Q: What surface does the binder cover? The target is a sce7726 family protein from Vibrio parahaemolyticus, possibly just one domain of it.

Target: MKEYRNEYVYKNAIAEKIVKGRHKMANVAYFTEFRVRKTIADCVVVNGCSTAYEIKTEFDTFYRLKHQLESYRQVFEKVNIVVPESKLSKLKREVDDSIGILVLTNRYTFEEVQPSSIHTDSLKHNLVFDCLNKNEIFDI

Starting minibinder, 69 residues: GKKAKAKNIKPFLQLTLRAVEYIKSPKEFEKFLKKFKKSFKKLFGESEEDIKILNREVKRLTRRYRRLN

Folding the sequences together gives this model.
Amino acid sequence: MKEYRNEYVYKNAIAEKIVKGRHKMANVAYFTEFRVRKTIADCVVVNGCSTAYEIKTEFDTFYRLKHQLESYRQVFEKVNIVVPESKLSKLKREVDDSIGILVLTNRYTFEEVQPSSIHTDSLKHNLVFDCLNKNEIFDI
Amino acid sequence: GKKAKAKNIKPFLQLTLRAVEYIKSPKEFEKFLKKFKKSFKKLFGESEEDIKILNREVKRLTRRYRRLN
């Protein structure tokens, strides 16, 4: 039986299991829907390193993935992609070893298939201000 | 709103602290600080309390940069 989980289920899992479960809340910065130029990172977590999380559900394709990853690497030290098990094999063919891969299992747990590496060669140090100035972080 | 400003200042500061980690030259750092100050004032304001926070964070960023270079 196929399980159909929308992006909201994945975002809730990230907030509960990664933000709250892996980090002290007082030391964590958390963003959702973080725009970088013409792309939008689904979640961003800052605790010691800046990490973007891109969600690709059962209904998503990987057509934009390369451009999204290139964009996020200009601002964030690490990039993870979150997928269901059914998309894991295709995803592995699309990304290199530096990109983290997390599977949201049918038991609502994360399995880290591939850890992300800190990757700083593409960072554009001042781009973060263009991102932060767009007012998305000031909505309540 | 003021609650939104107070709520969002921490993420702004944390992300900019990560960004400064990889700046290698004094010219790049001076440019980074100029943009940091401009963005801070635009987003959070220029009251006496705001400027006090800004000055503290400029010192923090400067110490971080000097530690790495």

A: It covers a largely hydrophobic patch where the target's strand residues Ala29, Phe31, Phe34 and Val46 meet helical Val128, Phe129 and Leu132. Polar groups, including Glu77, His125 and Asn133, border it. The binder lays its first two helices against this surface. All structures and binding effects here are computed, not measured. Each step edits the reference, meaning the best design so far.

Q: Does Phe32→Ile/Phe36→Trp improve predicted binding?

A: No, it falls sharply, and no reliable complex emerges. Both original helix 2 rings rest on the target's Phe129, and Phe32 also meets its His125. Removing one ring and enlarging the other may spoil that fit.

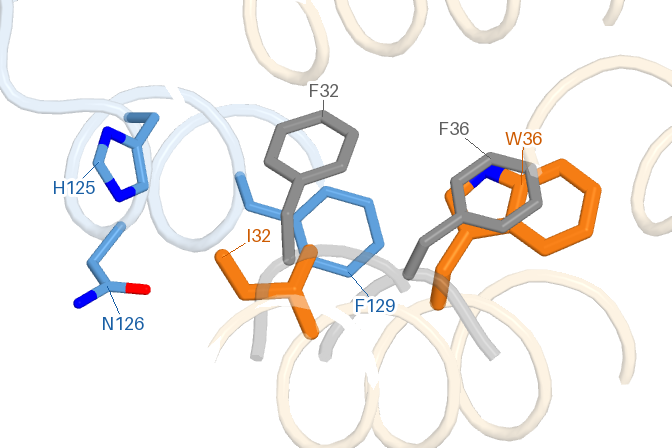
Phe32→Ile/Phe36→Trp near target His125, Asn126 and Phe129, with old side chains gray, new ones orange and target residues blue. Here and below, any dashes link polar atoms that lie close in one sampled model; the text counts only contacts that most of the models share.

Q: Is Tyr22→Lys/Ser39→Gln predicted to be a poorer binder than the reference?

A: Yes, far poorer, with no dependable pose. Tyr22, on helix 1, hydrogen-bonds to the target's Glu77 and lies against its Thr120 and Leu123. Ser39, on helix 2, hydrogen-bonds to target Asn133. Lysine complements the acid's charge but lacks a ring's packing surface, and glutamine may be too long. Either could be responsible.

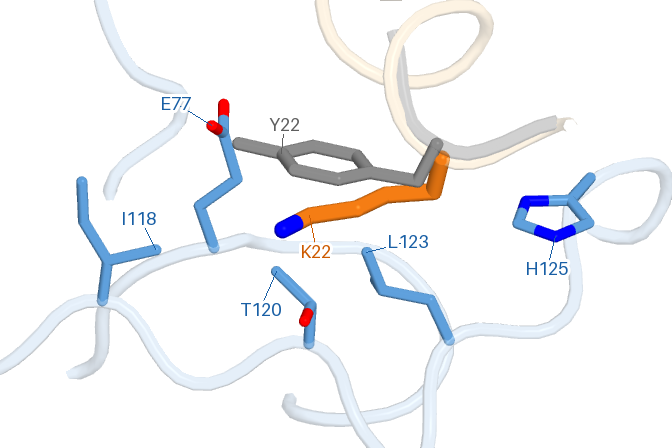
Tyr22→Lys, overlaid on the earlier pose, near target Glu77, Thr120 and Leu123.

Q: Assume Gln14→Leu/Lys35→Gly is introduced. Is binding predicted to drop?

A: No, it is predicted to rise, and this becomes the reference. On helix 1, Leu14 trades glutamine's hydrogen bond to the target's Asn27 backbone for packing along Asn27, Val28 and Ala29. Gly35 nearly gives up lysine's contact with target Asn126 and Phe129, while binder Lys31 gains a backbone hydrogen bond to Asn126. Added hydrophobic contact and a closer helix 2 could both contribute.

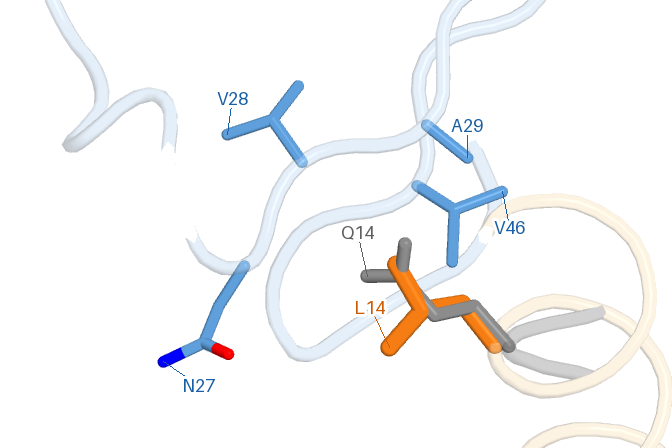
Gln14→Leu beside target Asn27, Val28, Ala29 and Val46.

Q: Would Ile23→Ser/Lys42→Phe be expected to mature affinity?

A: No, predicted affinity erodes severely, and the placement becomes uncertain. Ile23, in the loop after helix 1, leans on the target's His125, whereas Lys42 only grazes its Asn133. Serine offers less hydrophobic cover, and phenylalanine brings a greasy ring to a polar edge; either might hurt.

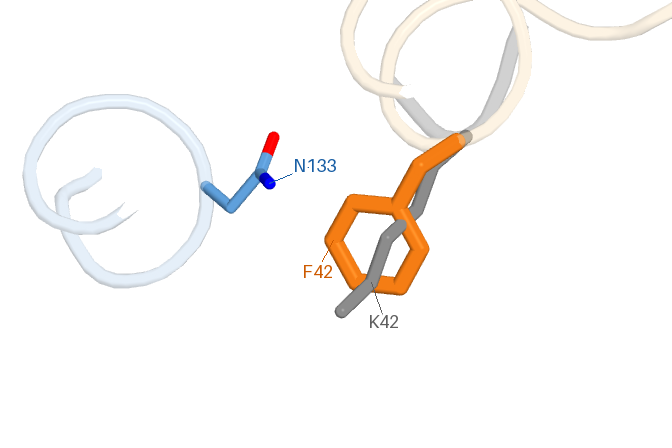
Lys42→Phe near target Asn133.

Q: Does Lys7→Leu/Lys31→Ser make for tighter modelled binding?

A: No, it is weaker. Leu7 just brushes the target's Phe138, where lysine had no stable contact. Ser31 still hydrogen-bonds to target Asn126 but loses lysine's packing there. Binder Leu14 and Leu15 also shed contacts, suggesting that helix 1 sits less snugly.

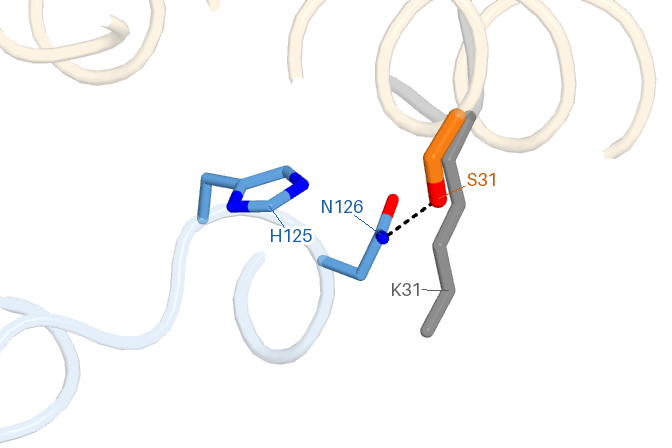
Lys31→Ser beside target His125 and Asn126.

Q: Is Leu15→Phe/Phe32→Leu a poorer binder in the predictions?

A: Yes, much poorer, without a trustworthy complex. Leu15, on helix 1, fills a hollow lined by the target's Phe31, Phe34, Val46, Phe76, Val128 and Leu132. Phenylalanine may overfill it, while Leu32 removes the ring facing target His125 and Phe129.

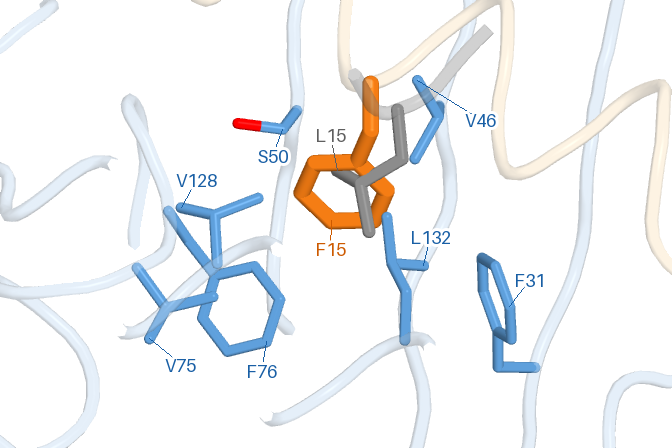
Leu15→Phe among target Phe31, Val46, Phe76, Val128 and Leu132.

Q: With Leu15→Glu/Arg18→Leu, is binding predicted to drop?

A: Yes, steeply, and no convincing pose remains. Glutamate would bury a charge in that hydrophobic hollow. One turn along, Arg18 forms a salt bridge with the target's Glu77 and a hydrogen bond to its Gly48 backbone, neither of which leucine's side chain can supply.

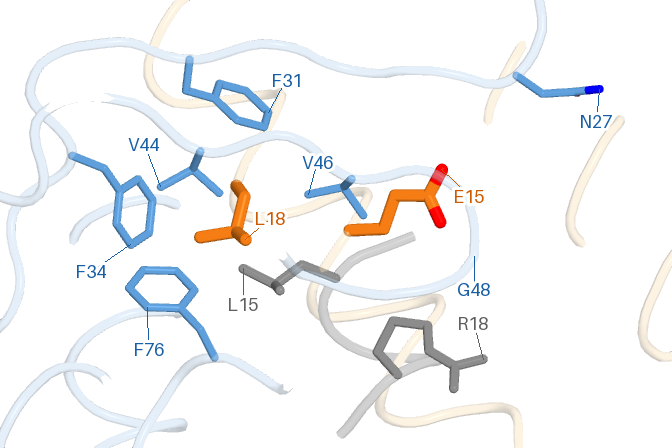
Leu15→Glu/Arg18→Leu near target Phe31, Phe34, Val46, Gly48 and Phe76.

Q: Would Phe32→Tyr/Gly35→Val count as affinity-maturing?

A: No, computed affinity declines. Tyr32 keeps the ring contacts with the target's His125 and Phe129, and Val35 packs against Phe129. However, binder Lys31 loses its hold on target Asn126. The branched valine may push helix 2 outward, though the added hydroxyl could also matter.

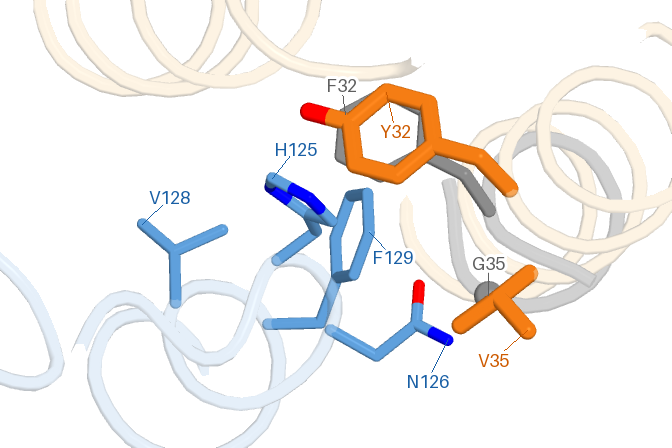
Phe32→Tyr/Gly35→Val beside target His125, Asn126 and Phe129.

Q: Does Arg18→Asn/Tyr22→Leu help the binder grip the target?

A: No, predicted binding is far weaker, with no settled pose. Both original residues bond to the target's Glu77. Asparagine is short and uncharged, and leucine's side chain cannot hydrogen-bond, so the acid probably loses both partners.

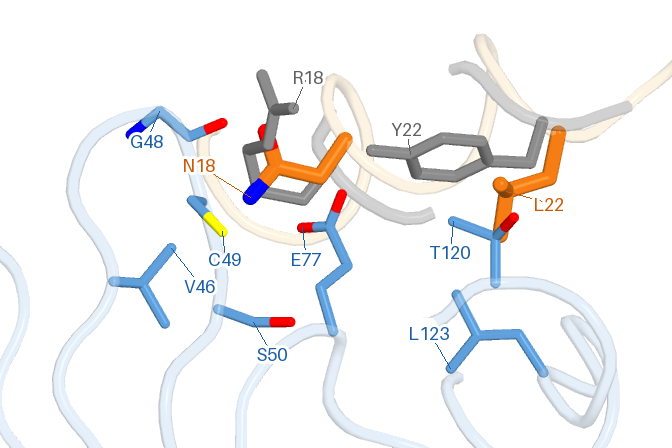
Arg18→Asn/Tyr22→Leu near target Gly48, Glu77, Thr120 and Leu123.

Q: Is Leu14→Gln/Arg18→Glu expected to bind more poorly than the reference?

A: Yes, far more poorly, and the complex cannot be placed reliably. Gln14 was compatible with a pose in the starting design, so suspicion falls on Glu18, which would replace the salt bridge with a negative charge facing the target's Glu77.

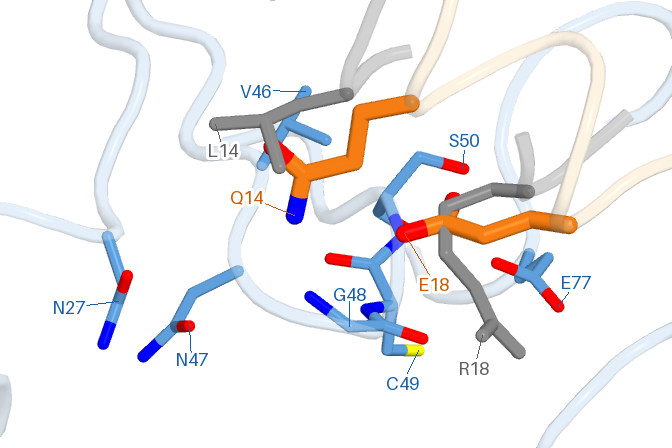
Leu14→Gln/Arg18→Glu near target Asn27, Val46, Gly48 and Glu77.

Q: Suppose Lys7→Ala/Ser39→Asn is introduced. Does predicted binding drop?

A: Yes, it drops. Asn39 preserves serine's contacts with the target's Phe129 and Asn133, and position 7 has no lasting contact either way. Elsewhere, binder Lys10 loses a salt bridge to target Asp139, and Pro11 and Leu14 lose some packing. The edited residues' own contacts do not explain this.

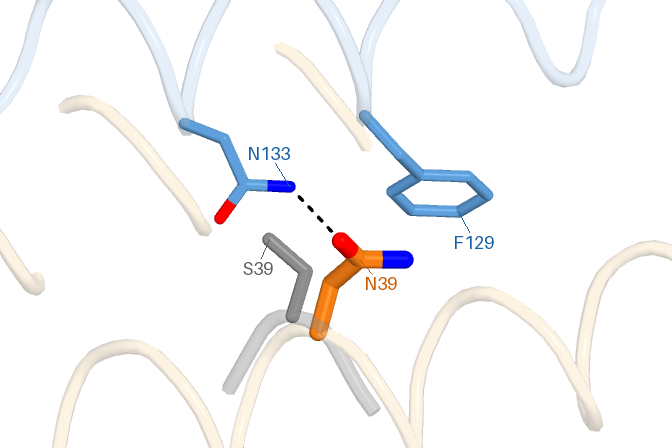
Ser39→Asn beside target Phe129 and Asn133.

Q: Would Pro11→Ser/Tyr22→His be expected to mature affinity?

A: Yes, predicted affinity improves, and both edits enter the reference. His22 retains tyrosine's hydrogen bond to the target's Glu77 and its packing on Thr120 and Leu123. Ser11 keeps only proline's contact with target Phe31. Binder Phe12 now reaches target Phe129, and Leu43 reaches Phe138, although Lys10 swaps its salt bridge for a hydrogen bond to the target's Ala26 backbone. Removing proline may let helix 1 settle differently, but neither edit is tested alone.

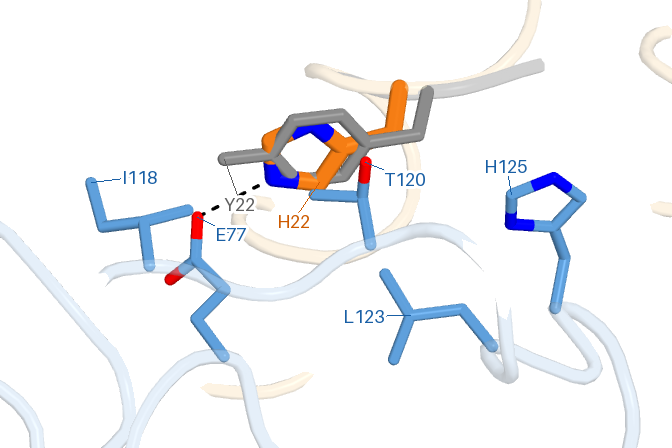
Tyr22→His beside target Glu77, Thr120, Leu123 and His125.

Q: Does Ala19→Val/Leu68→Lys strengthen modelled binding?

A: Yes, it goes up, and the pair is carried forward. Ala19, on helix 1, hardly reaches the target's His125, whereas valine packs against both His125 and Val128, plausibly filling a gap. Position 68, on helix 3, makes no steady target contact before or after, so any contribution from lysine is probably indirect.

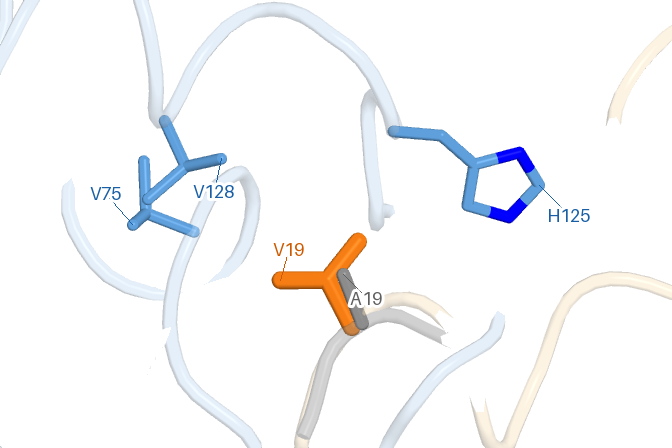
Ala19→Val near target Val75, His125 and Val128.

Q: Is Leu14→Ile/Leu15→Val predicted to be a poorer binder?

A: Yes, it is poorer. Ile14 adds contacts with the target's Asn27 and Val46, but Val15 touches only Phe31 of the hollow that leucine filled. Extra packing at the rim apparently cannot offset a side chain too short for the centre.

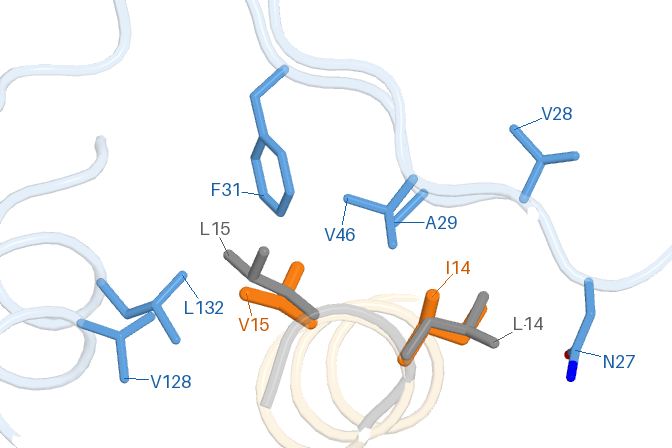
Leu14→Ile/Leu15→Val among target Asn27, Ala29, Phe31, Val46, Val128 and Leu132.

Q: Assume His22→Ser/Phe32→Tyr is introduced. Is binding predicted to fall?

A: Yes, it falls. Ser22 hydrogen-bonds to the target's His125 and still touches Thr120, but no longer reaches Glu77 or Leu123. Tyr32 keeps phenylalanine's contacts. The lost ring at 22 is a plausible cause, although Tyr32 also appeared in an earlier unfavorable pair.

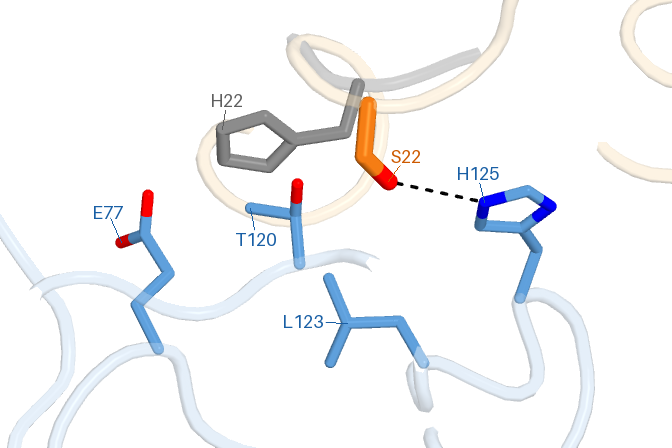
His22→Ser near target Glu77, Thr120, Leu123 and His125.

Q: Would Leu15→Gly/Lys42→Ala qualify as affinity-maturing?

A: No, computed affinity erodes badly, leaving no credible pose. Glycine would empty the target's hydrophobic hollow and could loosen helix 1. Lys42 scarcely touches target Asn133, making its loss the less likely cause.

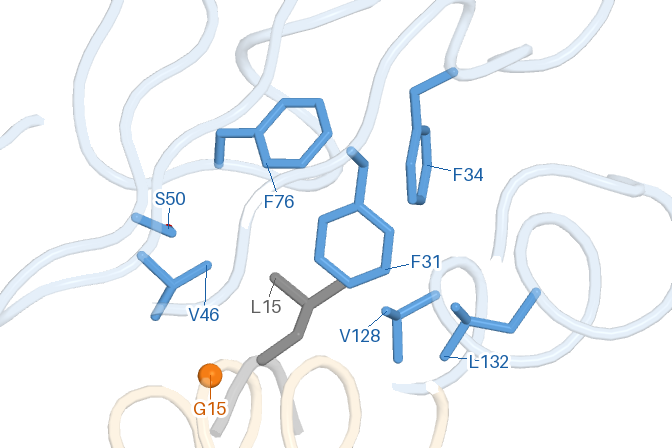
Leu15→Gly, overlaid on the earlier pose, among target Phe31, Phe34, Phe76, Val128 and Leu132.

Q: Does Asn8→Thr/Phe32→Met improve predicted binding?

A: No, it is much worse. Thr8, early in helix 1, gives up asparagine's packing on the target's Phe138 and only skims Ile140. Met32 holds target Phe129 but loses His125, perhaps because a flexible chain covers less than a flat ring. Binder Leu15 also loses target Phe76, and Leu43 loses Phe138.

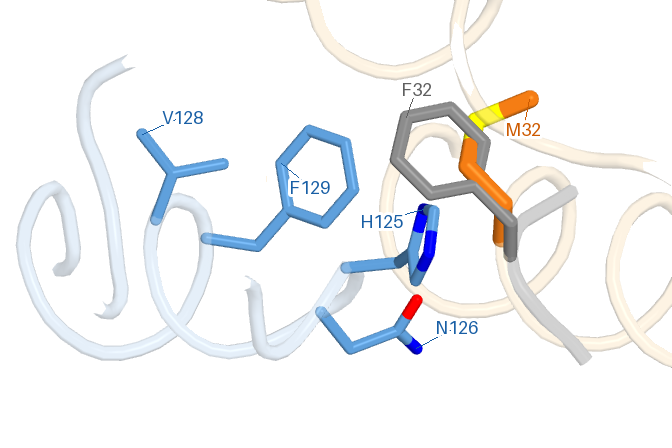
Phe32→Met near target His125, Val128 and Phe129.

Q: Is Asn8→Ile/Phe32→Asp expected to be a poorer binder than the reference?

A: Yes, far poorer, with no reliable placement. Aspartate puts a short, charged group where a ring met the target's His125 and Phe129. Branched isoleucine may also fit beside target Phe138 less well than asparagine does.

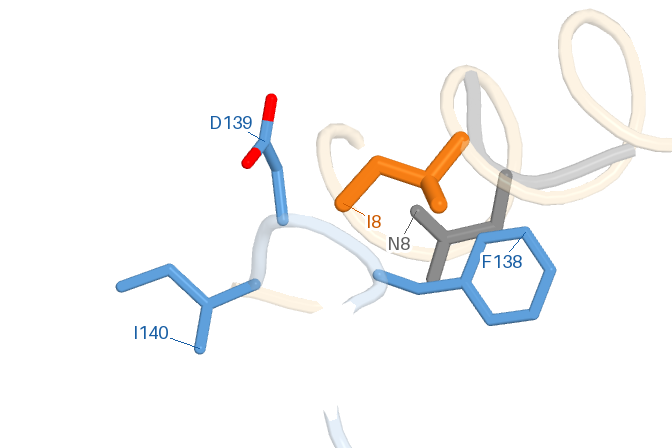
Asn8→Ile, overlaid on the earlier pose, near target Phe138, Asp139 and Ile140.

Q: If Lys10→Leu/Arg18→Leu is introduced, is binding predicted to drop?

A: Yes, greatly, and the pose is unresolved. Lys10 hydrogen-bonds to the target's backbone at Met25 and Ala26, while Arg18 engages its Gly48 and Glu77. Leucine side chains can replace neither polar anchor.

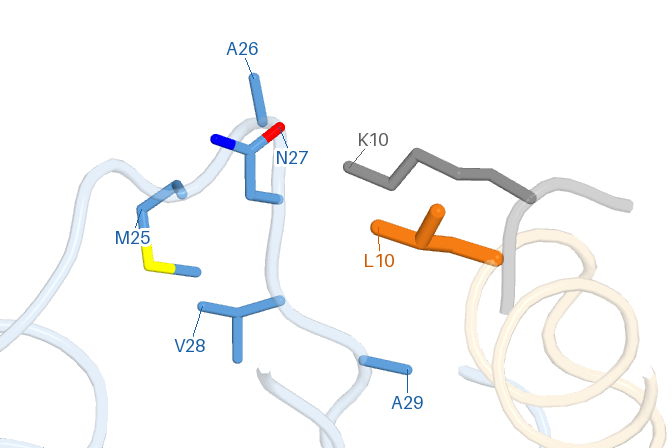
Lys10→Leu, overlaid on the earlier pose, near target Met25, Ala26 and Asn27.

Q: Which design comes out best?

A: The one carrying Pro11→Ser/Gln14→Leu/Ala19→Val/Tyr22→His/Lys35→Gly/Leu68→Lys. It is predicted to bind far better than the start, with a confidently modelled interface.

Final sequence: GKKAKAKNIKSFLLLTLRVVEHIKSPKEFEKFLKGFKKSFKKLFGESEEDIKILNREVKRLTRRYRRKN

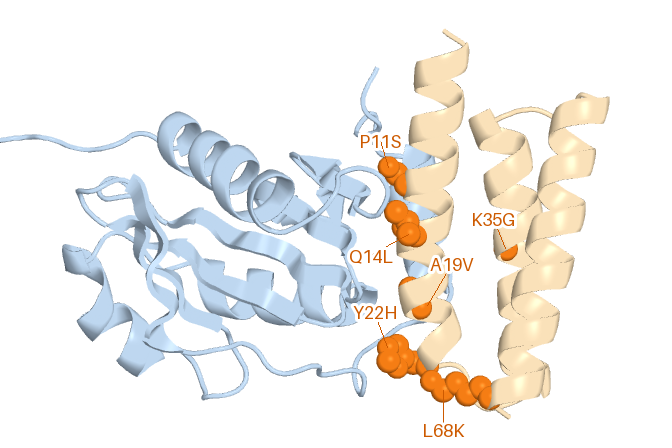
The final complex, with the target pale blue, the binder pale orange and side chains that differ from the start as orange spheres.

Q: What does this target want from a binder?

A: The predictions favor a closely fitted hydrophobic centre with polar anchors around it, although paired edits leave individual contributions uncertain.

On helix 1, they favor Leu15 in the target's hollow, flanked by Leu14 against its Val28 and Ala29 and Val19 against its His125 and Val128. Arg18 supplies reach and positive charge for target Glu77, supported by a hydrogen-bonding ring at 22, with histidine in the best design. Lys10 bonds to the target's backbone.

Around target Phe129, they favor the binder's aromatic Phe12, Phe32 and Phe36, with small residues at 35 and 39. Binder Ile23 covers target His125, while Asn8 and Leu43 meet Phe138.

The predictions argue against shrinking, enlarging or charging position 15, removing the positive charge at 18, or giving up the ring at 22 or 32. Even tyrosine at 32 appears only in designs predicted to bind less well.